The target is a LysR family transcriptional regulator from Actinomycetes, possibly a single domain of it.

Target sequence: MNERELRTFVAIVEAGRMDRAATTLGYSQPAVSYQIKCLEQELGTRLFLRHPDGTELTKDGAMVLPAARAVLTLLDGIKEVATRDIRDPVGLRVSG

Starting binder sequence: MSRRERRRRESRRILRRLLRQVGRILALLAAAMRRRTPERLAALQRDLAEMEATIEAHSGYAVVRRFRQAHRYLARSVDILYAD

Predicted structure:
Amino acid sequence: MNERELRTFVAIVEAGRMDRAATTLGYSQPAVSYQIKCLEQELGTRLFLRHPDGTELTKDGAMVLPAARAVLTLLDGIKEVATRDIRDPVGLRVSG
Amino acid sequence: MSRRERRRRESRRILRRLLRQVGRILALLAAAMRRRTPERLAALQRDLAEMEATIEAHSGYAVVRRFRQAHRYLARSVDILYAD
């Protein structure tokens, strides 16, 4: 599970369709679909239902969405340091 | 040590505490996704309250701003997971 997978997940939710998310991210639709499959395999659950009109969140997808946004919010905070010349926050990847 | 250096040291201390709290909440949330129990809900609620208290105690530090937003998102995940 990595940042790209989480950002791809959130982008699909915000766009409502994988093809629109792919356009927004600058990726192909197969690349977007692969990122989501990887995330679903790591979580052991499906995040989206197939839908003729687009993509719909599962119940697990609806639960994962706020958790993904929390992680991304903190990662964005770490990246903000480079543009503001302020004290660096400790990264989320600290093991131990 | 200067006043500015003391404030920077305090900000790093607050950041490390909040990151540990978030890490514990994320681990509990991942466990609850696999097997939902009342004990895990109680622990999540306690840890969310602890994080909120830390944020409020240090509301004058810029570092807590993104953690306040993260707290709202984590609380939402718990609500959705345990909805009837």

All structures and binding outcomes here are computed predictions, not measurements.

The first step applies Q69->L + S77->V to the starting binder, the initial baseline. Both polar residues lie in helix 3, and their partners are unknown because this baseline has no reliable placement on the target. The pair appears to impair predicted binding. The variant cannot be placed either, so no contact explains the loss.

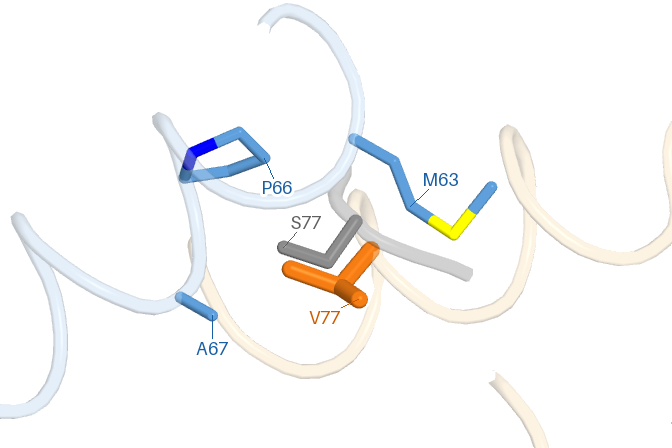
Binder swap S77->V beside target M63, P66 and A67, with the old side chain gray, the new one orange and target residues blue. Throughout, dashed lines are the polar contacts of just the one model drawn; the description keeps to bonds found in a majority of the models.

Next, R8->W + R65->K puts an aromatic ring in binder helix 1 and exchanges positive side chains in helix 3. Neither arginine has known contacts. On evaluation, this binder is predicted to bind about as strongly as the baseline. Its position remains uncertain, and the swaps are set aside.

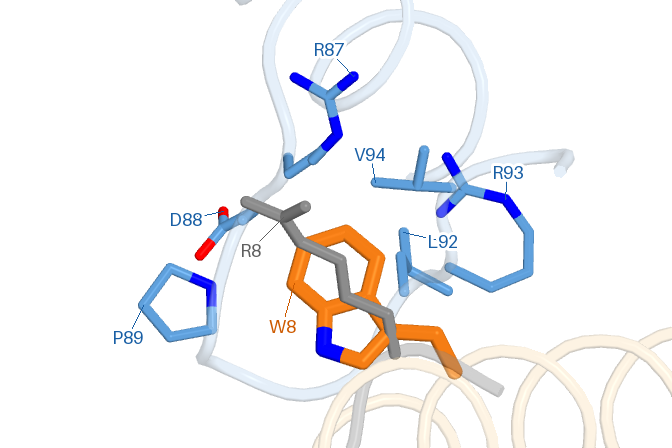
Binder swap R8->W with target R87, D88, P89 and L92.

S77->I alone replaces the small helix 3 serine, whose partners are undefined, with a branched hydrocarbon. The swap makes modelled binding weaker. No clear interface emerges, but this time the loss belongs to one position, which may need a small side chain, a hydroxyl or both.

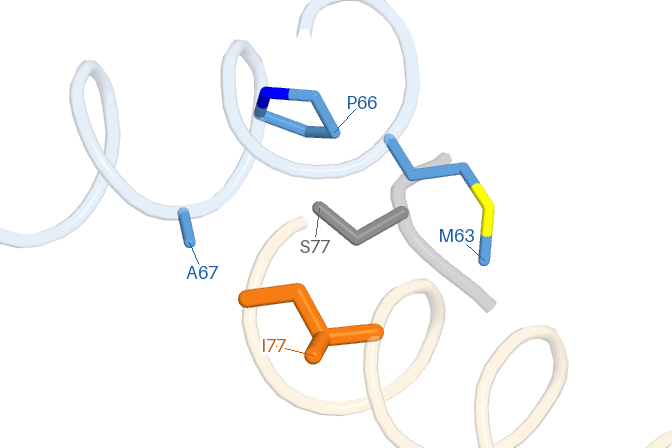
Binder swap S77->I with target M63, P66 and A67.

A70->L + I80->T enlarges one nonpolar residue of binder helix 3 and makes another smaller and more polar. Neither has assigned contacts. The variant is dropped, as it is predicted to bind worse. Crowding or lost hydrophobic surface could be responsible, but there is no dependable complex to distinguish them.

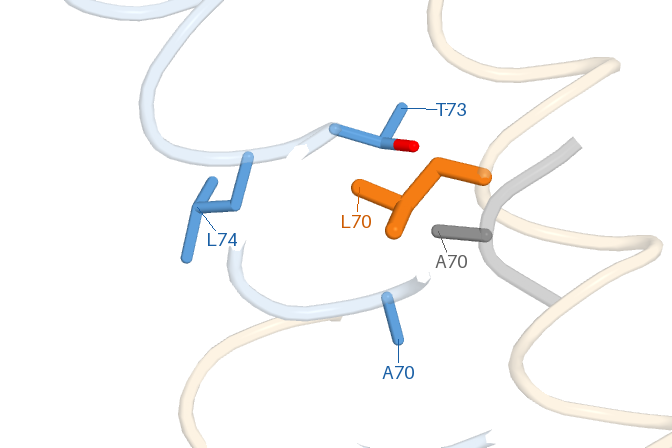
Binder swap A70->L with target A70, T73 and L74.

R8->Y + S77->M revisits two binder residues with unknown partners, offering a ring in helix 1 and a flexible nonpolar chain in helix 3. The computed strength of binding shrinks, and the placement stays unresolved. Valine, isoleucine and methionine at position 77 all accompany losses, suggesting that larger nonpolar groups substitute poorly for this serine.

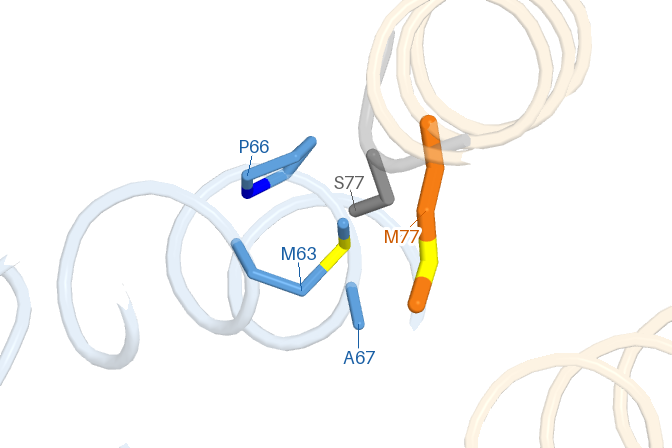
Binder swap S77->M with target M63, P66 and A67.

Y73->E trades a helix 3 tyrosine with no established contacts for an acid. It appears to have essentially no effect on predicted binding and is not adopted. The binder does, however, take a defined position, with its E73 against target P66, R69 and A70. Removing the ring or adding negative charge may help the helix settle there.

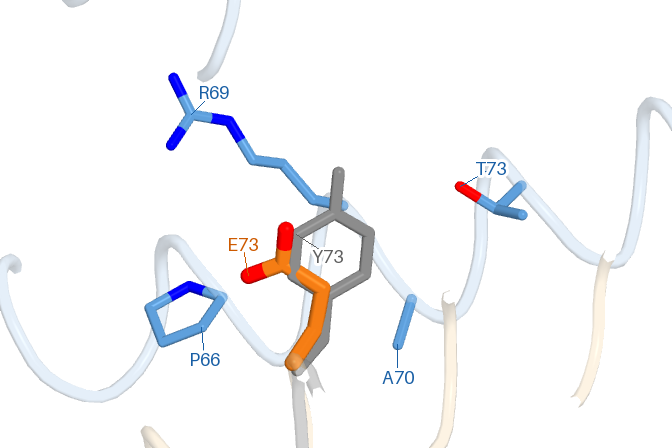
Binder swap Y73->E with target P66, R69, A70 and T73.

S11->N + R65->Q introduces amides into helices 1 and 3 of the starting binder, where the old residues' partners are unknown. This variant is expected to bind about as well as the baseline. It yields no trustworthy interface to interpret, and the baseline stands.

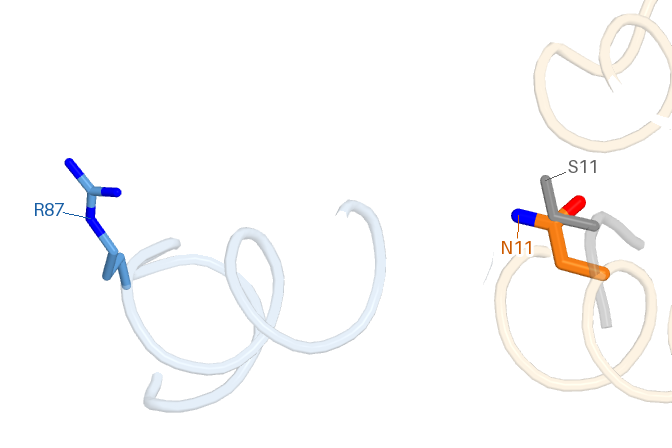
Binder swap S11->N with target R87.

R8->K + E10->D shortens two helix 1 side chains of undetermined contacts while preserving their charges. The pair makes computed binding no different to speak of and is left behind. Such conservative changes may be too mild to anchor a binder whose placement remains uncertain.

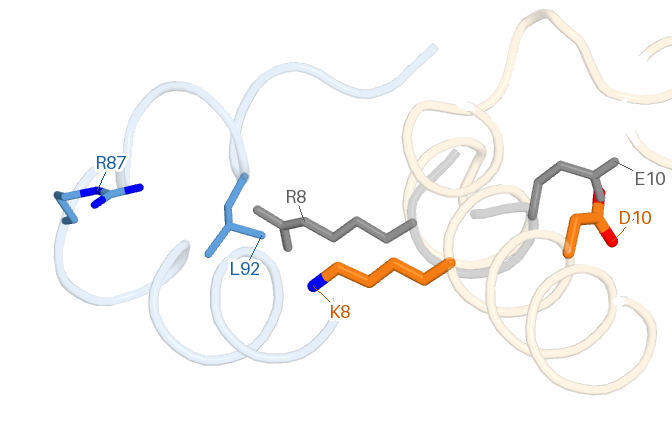
Binder swaps R8->K + E10->D with target R87 and L92.

L29->V + R66->S trims a leucine in binder helix 1 and removes a positive charge from helix 3, both without known partners. The prediction is no real gain or loss, so neither is kept. The complex is still too uncertain to supply a reason.

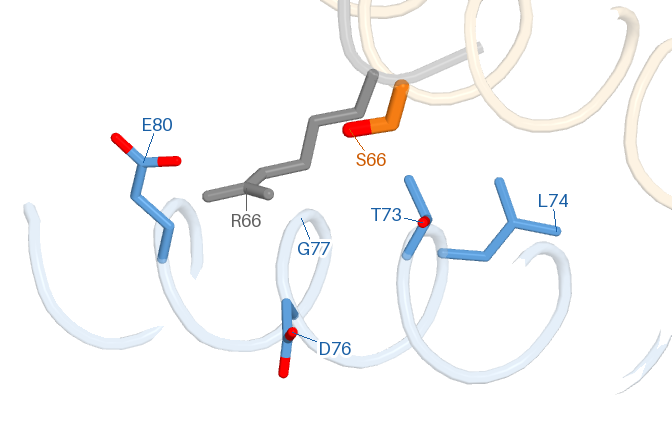
Binder swap R66->S with target T73, D76, G77 and E80.

R16->K + R76->D preserves a charge in binder helix 1 and reverses one in helix 3. What these arginines touch is unresolved. The predicted strength of binding persists at about the same level, and the baseline stays. An acid at position 76 does not give this variant a defined placement.

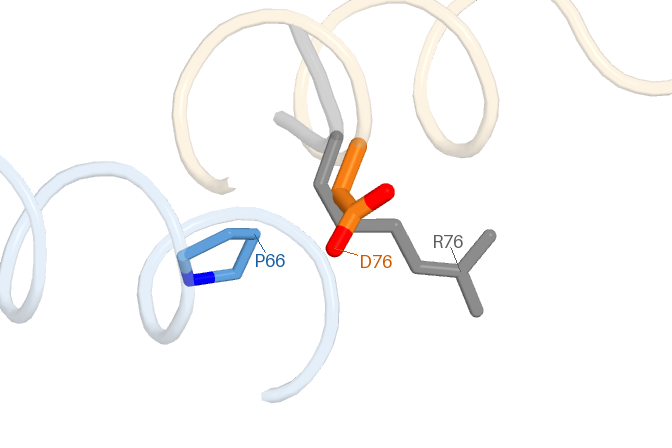
Binder swap R76->D with target P66.

Y73->D returns to the helix 3 tyrosine, still without assigned contacts, and installs the shorter acid. It appears to improve predicted binding, and the variant becomes the baseline. The binder now has a defined position, with its D73 resting on target P66 and A70. Since glutamate brings the same charge without a gain, length probably matters: aspartate may fit more closely against these compact target residues.

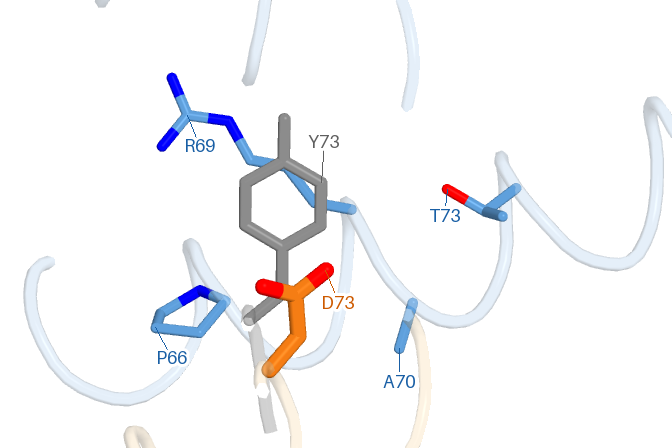
Binder swap Y73->D with target P66, R69, A70 and T73.

V22->T + L74->K alters two nonpolar contacts. Binder V22, in helix 1, touches target L74, while binder L74, in helix 3, lies against target A67 and A70. This binder is predicted to bind far more weakly than the baseline, and it loses its defined placement. Burying a hydroxyl and a charge against hydrocarbon is probably costly, because both give up water without finding polar partners. Their separate shares are unknown.

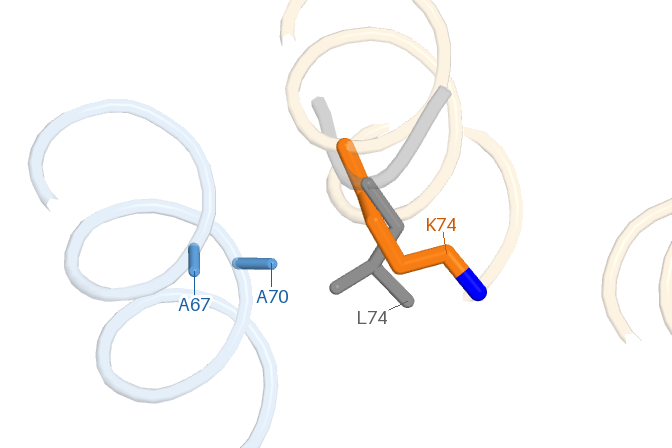
Binder swap L74->K, laid onto the baseline's pose, with target A67 and A70.

R7->V replaces a helix 1 arginine that makes no lasting contact with the target. The swap leaves modelled binding much the same and is not retained. Valine finds no regular partner either, which suggests that this position contributes little to recognition.

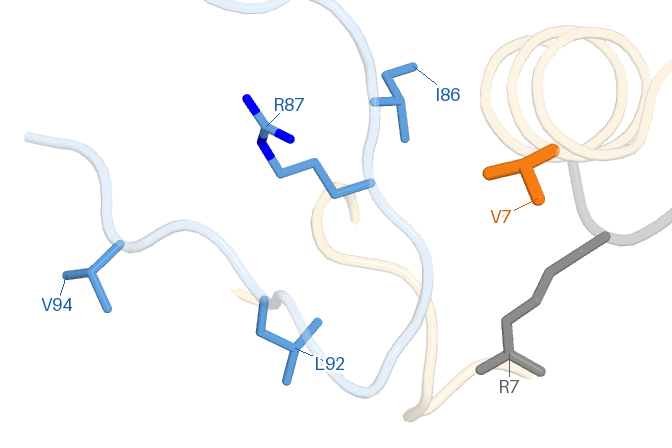
Binder swap R7->V with target I86, R87, L92 and V94.

S59->A + R76->E changes a binder loop serine with no consistent target contact and a helix 3 arginine that leans on target P66. The variant is a keeper, predicted to bind far better, and both swaps enter the baseline. Binder A59 stays off the interface, and E76 still meets target P66, so the contacts do not explain the gain. Negative charge might suit a site that includes target K59 and R69, though aspartate here brought no gain in the earlier, unplaced binder. Glutamate's greater liking for helices, or an effect of alanine on the loop, could also contribute.

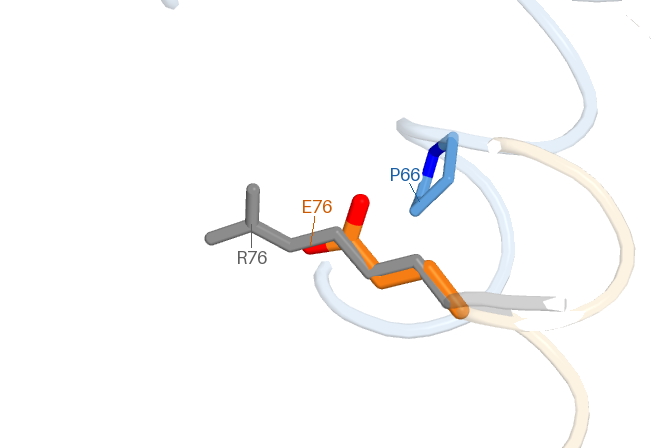
Binder swap R76->E with target P66.

D73->Y + I80->V restores the tyrosine and shortens an isoleucine in helix 3. In the baseline, binder D73 touches target P66 and A70, and binder I80 touches target A62 and M63. The predicted strength of binding shrinks sharply, and the binder can no longer be placed reliably. This fits the earlier advantage of aspartate over tyrosine, although reduced packing at position 80 may add to the loss.

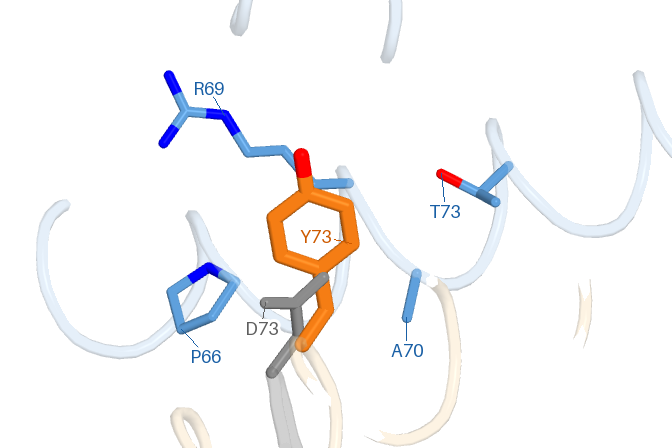
Binder swap D73->Y with target P66, R69, A70 and T73.

A31->V + R66->P alters a helix 1 alanine with no persistent target contact and a helix 3 arginine that lies along target T73, D76 and G77 and forms a salt bridge with target E80. The pair appears to strengthen predicted binding and is carried forward. Binder P66 keeps only the contact with target G77, but binder L15 and F67 now reach target I78, and binder Q69 meets target T73. Removing the long arginine may let the helices seat more closely, repaying the lost salt bridge. Serine at position 66 gave no gain in the starting background, so proline's shape, the established interface or V31 may matter too.

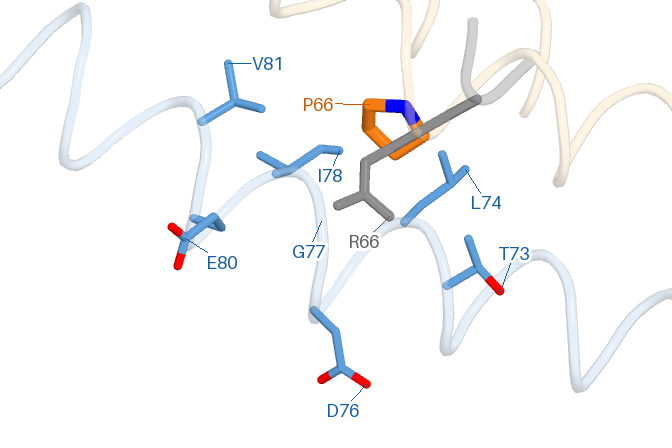
Binder swap R66->P with target T73, D76, G77, I78 and E80.

L15->I + A62->K reshapes the helix 1 leucine resting on target I78 and lengthens a helix 3 alanine that grazes target V81. This binder is computed to bind about as strongly as the baseline, which stays. Binder I15 only brushes target I78, binder K62 has no steady partner, and binder F67 loses its contact with I78. This part of the interface seems to tolerate some loosening.

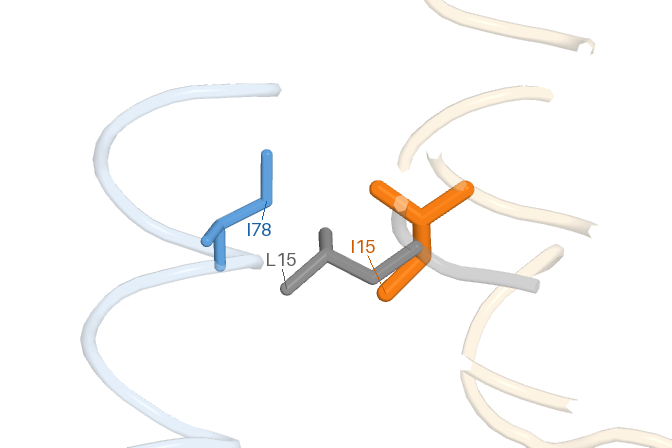
Binder swap L15->I with target I78.

The best design overall carries A31->V + S59->A + R66->P + Y73->D + R76->E. It is predicted to bind far better than the start, with a confidently modelled interface.

Final binder sequence: MSRRERRRRESRRILRRLLRQVGRILALLAVAMRRRTPERLAALQRDLAEMEATIEAHAGYAVVRPFRQAHRDLAESVDILYAD

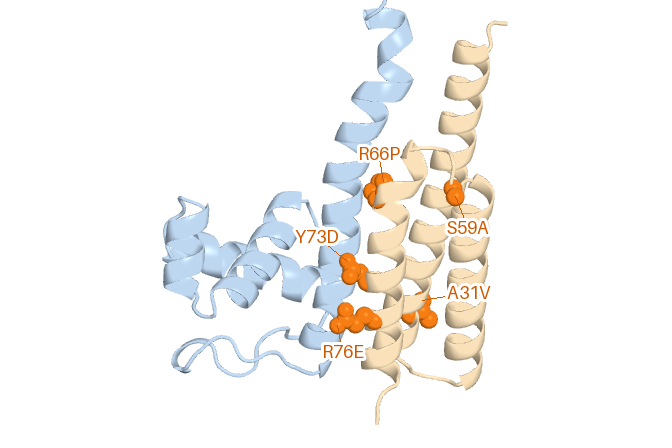
The whole final complex, with the target pale blue, the binder pale orange and side chains that differ from the start as orange spheres.

The predictions favor a binder that lays two helices along a largely nonpolar, helical surface of the target. From binder helix 1, L15, V22 and L26 cover target I78, L74 and V71 respectively, while M33 meets target T45, D60 and M63. From helix 3, binder F67, A70 and L74 cover the target patch of A67, A70, L74 and I78, and binder I80 and L81 gather around target M63. Hydrophobic side chains appear to suit these positions, though none is tested alone.

Among polar residues, the clearest preferences are for a short acid at binder position 73, facing target P66 and A70, and for serine at 77. That serine hydrogen-bonds to the backbone of target M63 and A67, which plausibly explains why nonpolar replacements fare poorly. Binder E76 and P66 are also favored, each only as part of a pair of swaps. The predictions argue against tyrosine at binder position 73, larger nonpolar groups at 77, and making positions 22 and 74 polar or charged together. They also suggest that an individual salt bridge can be given up when broader packing takes its place.